Q: What is the target?

A: It is the bacterial UPF0310 protein NCTC10437_00062. The site is largely helical, with adjoining loops and strands, and mixes small hydrophobic side chains with charged ones.

Q: The binder is an antibody Fv with a heavy chain (HC) and a light chain (LC).

Target sequence: MTNWINTVSRDHVERGVRGRFTQANHGKPHMLRKMERGDWIVFYSPRTVYPDGPALQAFTAIGRIVDDEPYPADISSESPLWRRNVDFLDCVETPIRPLLPDLDFIEDKARWGYKFRFGVFRIDDHDLEVIRAAMVAGVAQASAPS

Starting design: VH: QVQLQESGPGLVKPSETLSLTCTVSGFSVRRGIWHWVRQAPGKGLEWLGVIITPAVPFYNTPFTSRLTISVDTSKNQFSLKLSSVTAADTAVYYCARQDPDYFPHWGQGTLVTVSS VL: EIVLTQSPDFQSVTPKEKVTITCRASQSVRDFLHWYQQKPDQSPKLLIKHASTLHSGIPSRFSGSGSGTDFTLTINSLEAEDAATYYCQQSLSYPLTFGQGTKLEIK

Computed backbone of the complex, before any changes:
Amino acid sequence: MTNWINTVSRDHVERGVRGRFTQANHGKPHMLRKMERGDWIVFYSPRTVYPDGPALQAFTAIGRIVDDEPYPADISSESPLWRRNVDFLDCVETPIRPLLPDLDFIEDKARWGYKFRFGVFRIDDHDLEVIRAAMVAGVAQASAPS
Amino acid sequence: QVQLQESGPGLVKPSETLSLTCTVSGFSVRRGIWHWVRQAPGKGLEWLGVIITPAVPFYNTPFTSRLTISVDTSKNQFSLKLSSVTAADTAVYYCARQDPDYFPHWGQGTLVTVSS
Amino acid sequence: EIVLTQSPDFQSVTPKEKVTITCRASQSVRDFLHWYQQKPDQSPKLLIKHASTLHSGIPSRFSGSGSGTDFTLTINSLEAEDAATYYCQQSLSYPLTFGQGTKLEIK
């Protein structure tokens, strides 16, 4: 079982959450082919809207891959956008900055944004659980009376 | 081989602060997600809280005003402080490691009695 | 908060019998449901993770099933050392919660 980060603007993450899917690398299939059923996928959104929206710098969704291979969004298209199906958890948008000191995949804390330019990449189990626990704990916090 | 051991006073006076330490062996406390769970005599398990990272604790609702969980990376320990204790806080206290989202590693537990 | 309700609270059982313990969640926990065994004066011991996966080193007479809200722990041929209290626990949402426990005693 592998854990993935997918770097996607919030607006695209929101579409995927509603549709129960993910795309990667602007709709290309090559990274999606590496994902297996049961793999975890976490979405990091540098901004609210692609390509030029306001900065966000937050984890925006988390789920599990629930199919075996990529499928085309529109089978009749000559250049289809490729997808995988995702079972999304209830979670809250979670800023990355409070977590940065404890995320192993962030090797250079001063230049922490650098890793995300790779788009889709693997993280270890420690990093996954730090992110998942924070995003899930925030659900309880957001539901509490203020 | 991850091992956890609770330590601290077995007797605490009412209204004082209960303070326990969990010493971690075979794993870095900085890299784990650490929990406290307690069990009153003859009762079930009660989840108290977690420290997800040294900066990110989360406490069960009844304890939010009294409970502090913290990490000491230099001693490879994490700790629990529960203020303003009463007899209702008498319990066996367990530390546990979450891995990945269940508890495969528990300390042996330490009984804390709150009594005058 | 997700409440986990176990049934029965207590059961007196005969060796070699099949024993079934249930856990019902007040809302779906998907497969984020785990089972622990606790013997007197001992810490809890993980038996089953994610509803149905046997933890390493646990005897095959233990099995788990279910998803969503209804879960079952089964001991297919009870051994004397299985006399203990059993807890379900959910890890889907905070606060983490345990069932109230099911105590098994040998007749």
């Amino acid at each position: 079982m592998t854990n993935w980060i997918n770097t996607v603007s919030r607006d695209h993450v929101e579409r995927g959450v509603r549709g129960r899917f993910t795309q990667a690398n602007h709709g290309k299939p090559h990274m999606l082919r590496k994902m297996e059923r049961g793999d975890w996928i976490v979405f990091y959104s540098p901004r609210t809207v692609y390509p030029d929206g306001p900065a966000l710098q937050a984890f925006t969704a988390i789920g599990r891959i629930v199919d075996d291979e990529p499928y085309p969004a529109d089978i009749s298209s000559e250049s289809p956008l490729w997808r995988r199906n995702v079972d999304f958890l209830d979670c809250v948008e979670t800023p990355i900055r409070p977590l940065l000191p404890d995320l192993d995949f962030i090797e250079d804390k001063a230049r922490w944004g650098y890793k995300f330019r790779f788009g889709v990449f693997r993280i270890d189990d420690h990093d996954l659980e730090v992110i998942r626990a924070a995003m899930v704990a925030g659900v309880a916090q957001a539901s509490a009376p203020s | 081989q991850v091992q956890l051991q609770e330590s601290g006073p077995g007797l605490v006076k009412p209204s004082e602060t209960l303070s326990l330490t969990c010493t971690v062996s075979g794993f870095s406390v900085r890299r784990g997600i650490w929990h406290w769970v307690r069990q009153a005599p003859g009762k079930g398990l009660e989840w108290l809280g977690v420290i997800i990272t040294p900066a990110v604790p989360f406490y069960n609702t009844p304890f939010t005003s009294r409970l502090t969980i913290s990490v000491d990376t230099s001693k490879n320990q994490f700790s629990l402080k529960l203020s303003s204790v009463t007899a209702a806080d008498t319990a066996v206290y367990y530390c546990a490691r979450q891995d990945p989202d269940y508890f495969p590693h528990w300390g042996q537990g330490t009984l804390v009695t709150v009594s005058s | 908060e997700i409440v986990l309700t176990q049934s029965p609270d207590f059961q007196s059982v005969t060796p070699k019998e099949k024993v079934t313990i249930t856990c019902r969640a007040s809302q779906s926990v998907r497969d984020f449901l785990h089972w622990y065994q606790q013997k007197p004066d001992q810490s809890p011991k993980l038996l089953i993770k994610h509803a149905s996966t046997l933890h390493s080193g646990i005897p095959s007479r233990f099995s788990g099933s279910g998803s969503g809200t209804d879960f079952t722990l089964t001991i297919n041929s009870l051994e004397a050392e299985d006399a203990a209290t059993y807890y379900c626990q959910q890890s889907l949402s905070y606060p983490l919660t345990f069932g109230q426990g099911t105590k098994l005693e040998i007749k």

How are candidates judged?

A: Each is compared with the template, the best design so far. All structures and outcomes are computed, and none comes from measurement. Numbering is sequential along each chain, and residues without an HC or LC label belong to the target.

Q: What does HC F58Y do in CDR-H2?

A: HC F58 rests against A137, A140 and Q141. Tyrosine is predicted to weaken binding, and the candidate cannot be placed reliably. The added hydroxyl may be hard to accommodate against this helix. The starting design remains the template.

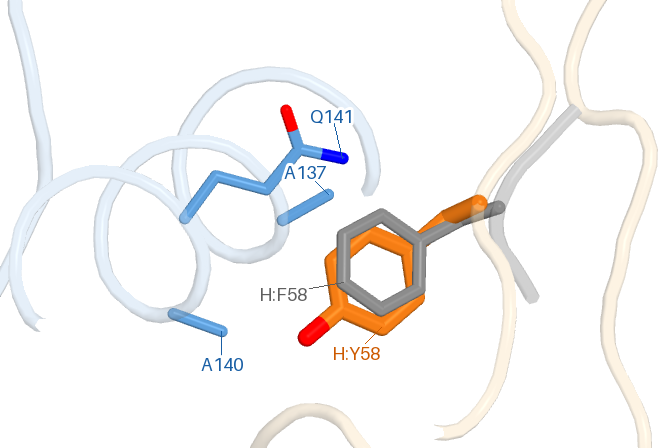
HC F58Y is shown with the old side chain in gray, the new one in orange, and target residues A137, A140 and Q141 in blue. Dashes in these pictures mark polar contacts in a single prediction; the text follows the consensus of the predictions, so the two can differ.

Q: What about HC R31K in CDR-H1?

A: The arginine forms a salt bridge with D104, and its backbone hydrogen-bonds to H126. The candidate ranks about the same and is not adopted. Lysine keeps the backbone bond without the bridge, suggesting that this charge pair is dispensable here.

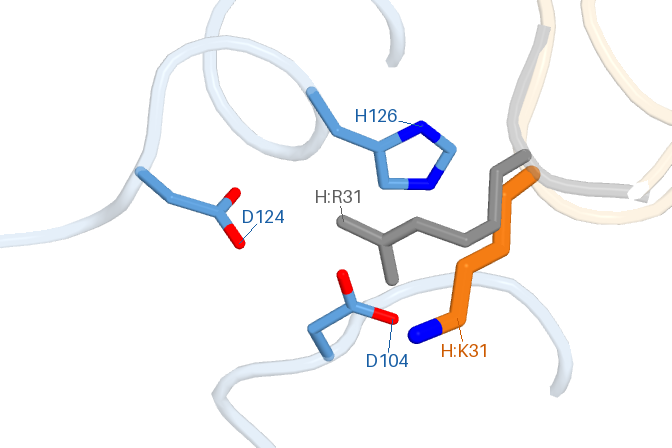
HC R31K is shown with target residues D104, D124 and H126.

Q: How does LC L92Y fare in CDR-L3?

A: The leucine only grazes L89, R132 and V136. Tyrosine is expected to hurt, so leucine stays. No dependable pose emerges, which leaves crowding by the larger ring as only a guess.

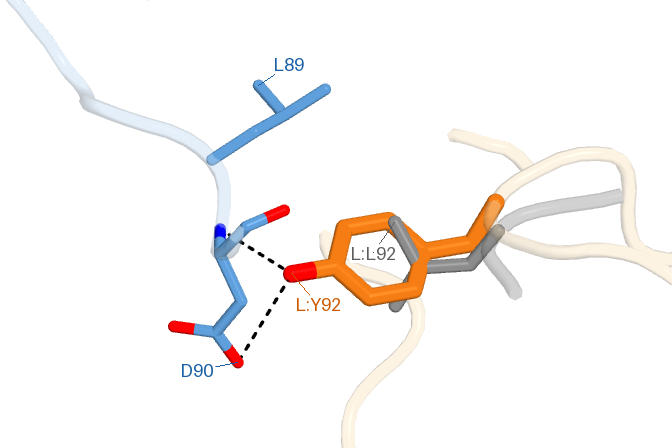
LC L92Y is shown with target residues L89 and D90.

Q: And HC D101Q in CDR-H3?

A: The aspartate makes marginal contact with E129 and R132. This candidate is predicted to bind more tightly and becomes the template. Glutamine lies against W40 and hydrogen-bonds to R132. It probably benefits from longer reach and from removing a negative charge near E129.

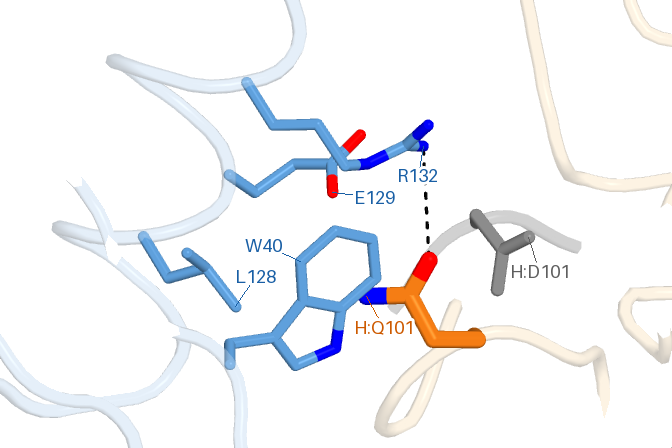
HC D101Q is shown with target residues W40, E129 and R132.

Q: What happens with LC S93D in CDR-L3?

A: The serine just brushes V136. The predicted effect is strongly negative, and the mutation is dropped. The pose is uncertain, but a carboxylate beside hydrophobic valine could lose contact with water without gaining a partner.

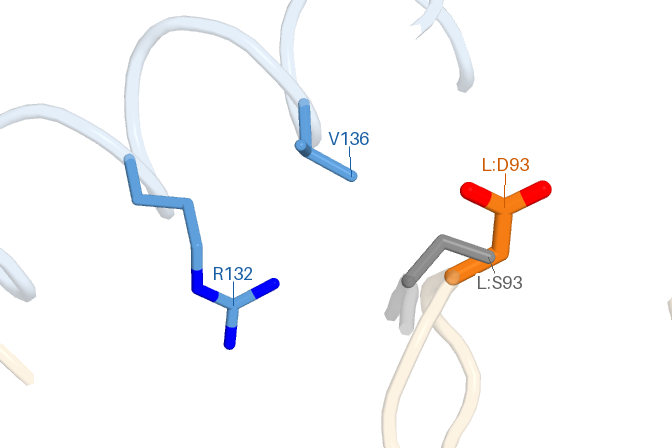
LC S93D is shown with target residues R132 and V136.

Q: What about the neighboring mutation, LC Y94N?

A: In this template, the tyrosine hydrogen-bonds to E129 and sits against A137. Asparagine ranks far lower, so tyrosine stays. There is no trustworthy pose to inspect, though a short polar side chain is unlikely to cover the helix as a ring does.

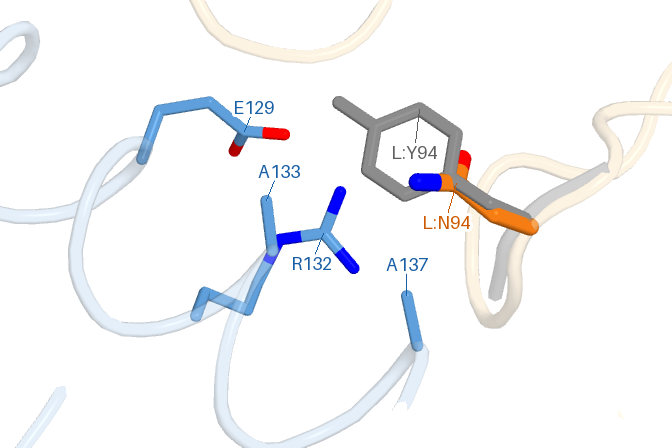
LC Y94N is overlaid on the template's pose, with target residues E129, R132, A133 and A137.

Q: How does HC I33L in CDR-H1 compare?

A: The isoleucine leans on E129. Leucine is predicted to strengthen binding and joins HC Q101 in the template. It touches both E129 and V130. Elsewhere, HC R31 now packs against H126, the HC G32 backbone hydrogen-bonds to H126, and HC F58 regains an A140 contact lost with HC D101Q. Moving the side chain's branch away from the backbone may let the loop settle better.

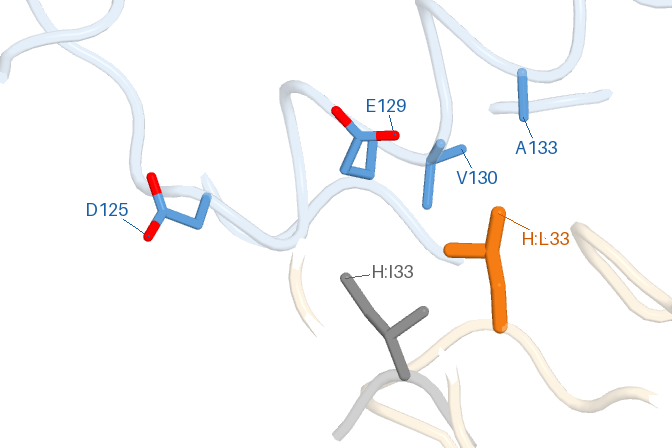
HC I33L is shown with target residues D125, E129, V130 and A133.

Q: What does HC Q98N do in CDR-H3?

A: The glutamine hydrogen-bonds to E129. Asparagine ranks higher and is carried forward. It scarcely reaches E129, but the LC S91 backbone gains a hydrogen bond to R132. The shorter side chain may give neighboring loops room to fit, outweighing the loss of its own bond.

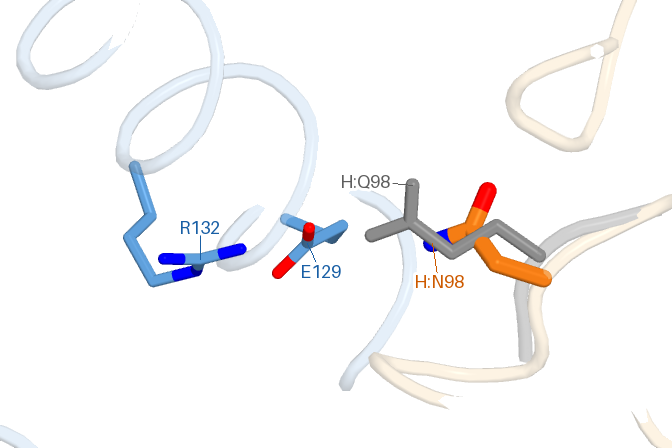
HC Q98N is shown with target residues E129 and R132.

Q: And HC R31G in CDR-H1?

A: The arginine now forms salt bridges with D104 and D124 and rests on H126. Glycine is predicted to weaken binding greatly and is set aside. It makes only a backbone hydrogen bond to H126, while HC G32 loses its own. Since lysine is tolerated in the starting design, the cost may come from losing bulk and positive charge altogether, or from a floppier loop.

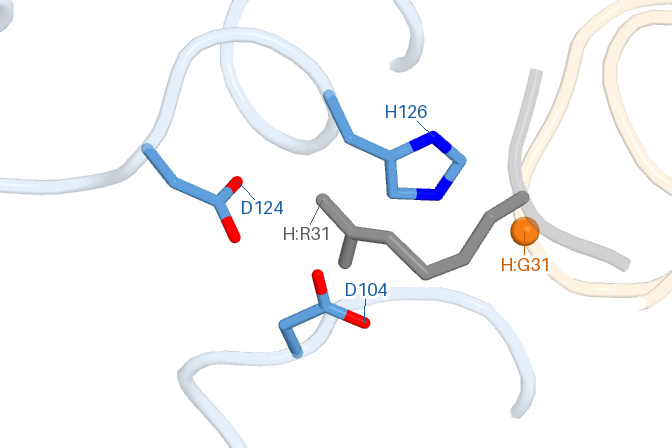
HC R31G is shown with target residues D104, D124 and H126.

Q: How does LC Y94K fare in CDR-L3?

A: Here the tyrosine covers A133, V136 and A137. This candidate is predicted to bind far more weakly, leaving the template unchanged. Its placement is unresolved, but a flexible, charged side chain seems a poor substitute for a ring on this nonpolar patch.

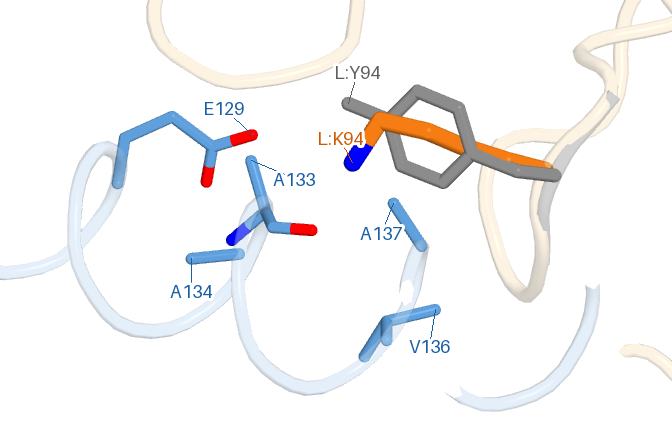
LC Y94K is overlaid on the template's pose, with target residues A133, V136 and A137.

Q: What about HC F58H in CDR-H2?

A: The phenylalanine contacts A137, A140 and Q141. The predicted effect is roughly neutral, and phenylalanine stays. Histidine retains A137 and Q141 but not A140. A compact ring appears sufficient, whereas tyrosine may be too long.

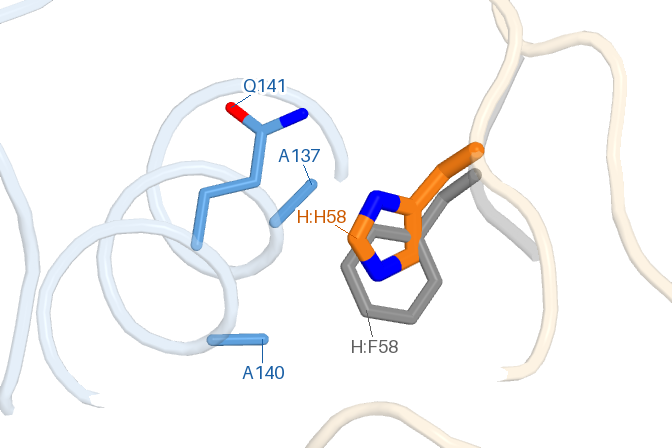
HC F58H is shown with target residues A137, A140 and Q141.

Q: In the same loop, what does HC I52V do?

A: The isoleucine nestles against V130 and A133. Valine is expected to hurt and is not kept. It holds V130 but loses A133, while HC F58 trades A140 for A134. Removing a carbon probably leaves the hydrophobic packing less complete.

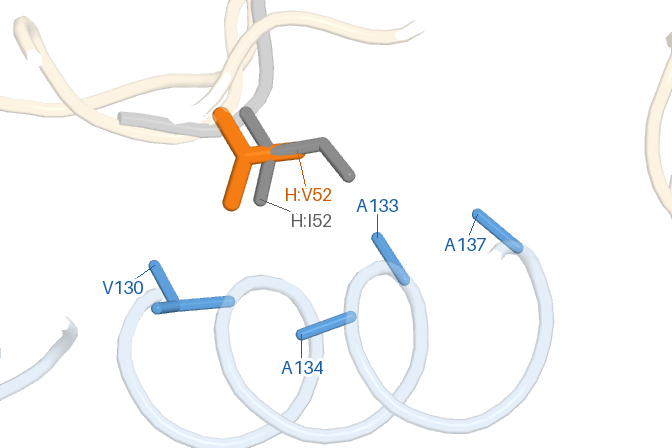
HC I52V is shown with target residues V130, A133, A134 and A137.

Q: How does LC D31E in CDR-L1 compare?

A: The aspartate forms a salt bridge with R64. Predicted binding is essentially unchanged, so the template stands. Glutamate preserves the bridge, suggesting that either length can deliver the charge. Meanwhile, HC P100 gains contact with E129, and HC Q101 loses its hydrogen bond to that residue.

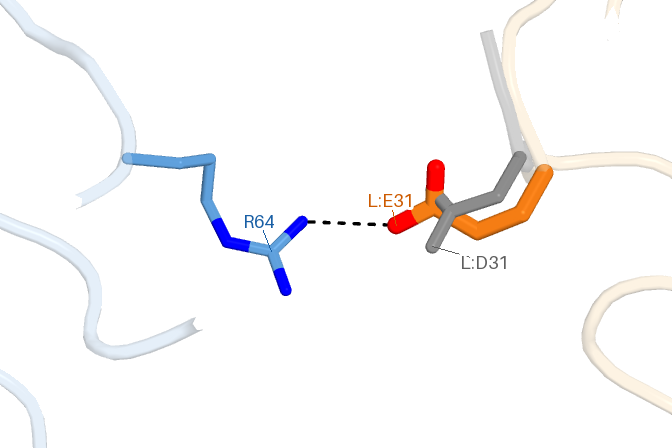
LC D31E is shown with target residue R64.

Q: What happens with HC Q101Y in CDR-H3?

A: In the current template, the glutamine hydrogen-bonds to E129 and lies against R132. Tyrosine ranks lower, so glutamine stays. The new side chain hydrogen-bonds to W40 and packs against W40, E129 and R132. HC P100 also gains contact with E129, but HC L33 loses V130. The ring may win its contacts at the expense of the E129 hydrogen bond and the fit nearby.

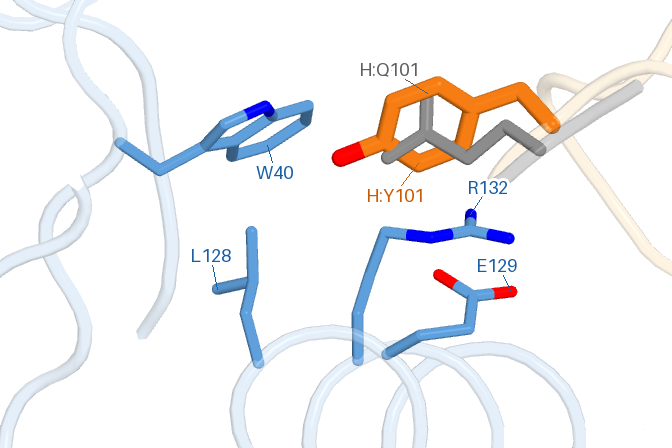
HC Q101Y is shown with target residues W40, E129 and R132.

Q: And LC Y94F in CDR-L3?

A: The tyrosine lies across A133, V136 and A137. Phenylalanine is expected neither to help nor to hurt, and is not adopted. It touches A133 and A137, while LC L92 gains packing against L89. Set beside asparagine and lysine, this suggests that the ring matters much more than the hydroxyl.

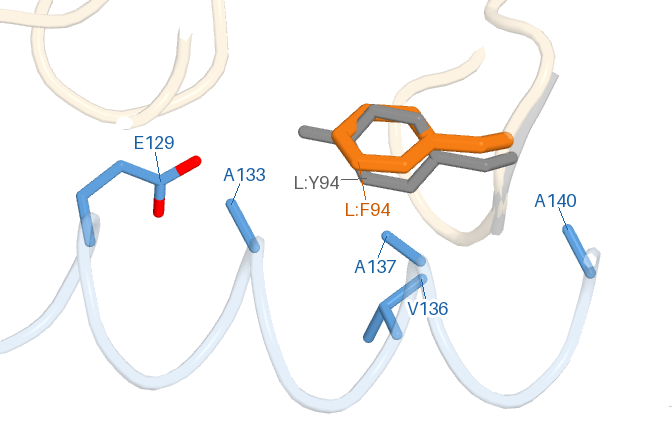
LC Y94F is shown with target residues A133, V136 and A137.

Q: Which design ranks highest overall?

A: The one carrying HC I33L, HC Q98N and HC D101Q, with the LC unchanged. It ranks far higher than the start, and its interface is predicted with confidence.

Final design: VH: QVQLQESGPGLVKPSETLSLTCTVSGFSVRRGLWHWVRQAPGKGLEWLGVIITPAVPFYNTPFTSRLTISVDTSKNQFSLKLSSVTAADTAVYYCARNDPQYFPHWGQGTLVTVSS VL: EIVLTQSPDFQSVTPKEKVTITCRASQSVRDFLHWYQQKPDQSPKLLIKHASTLHSGIPSRFSGSGSGTDFTLTINSLEAEDAATYYCQQSLSYPLTFGQGTKLEIK

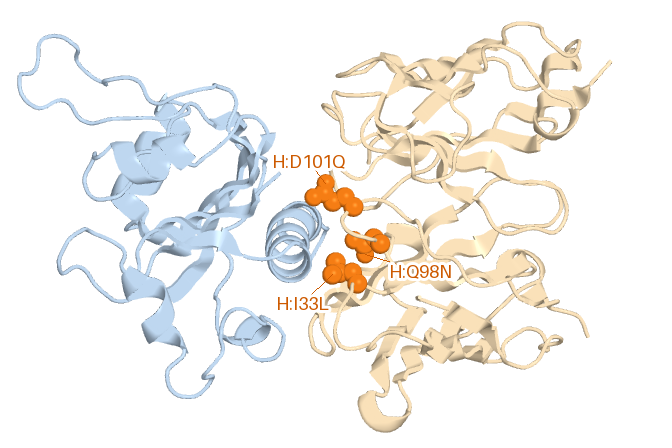
The final complex is shown with the target in pale blue, the binder in pale orange, and the side chains from HC I33L, HC Q98N and HC D101Q as orange spheres.

Q: What does this target want from a binder?

A: The predictions favor close hydrophobic cover of the helical surface from V130 to Q141: leucine at HC 33, isoleucine at HC 52, phenylalanine or histidine at HC 58, and tyrosine or phenylalanine at LC 94. Near E129 and R132, they favor neutral amides of suitable length, with asparagine at HC 98 and glutamine at HC 101.

Around this center, they favor complementary charge: a long basic side chain at HC 31 near D104 and D124, and either acid at LC 31 facing R64. The modelled interface also pairs HC R30 with D102, LC R30 with D87, and LC F32 with W40, though no mutation tests these.

The predictions argue against glycine at HC 31, aspartate at LC 93, and asparagine or lysine at LC 94 most strongly. They also disfavor valine at HC 52 and tyrosine at HC 58, HC 101 or LC 92.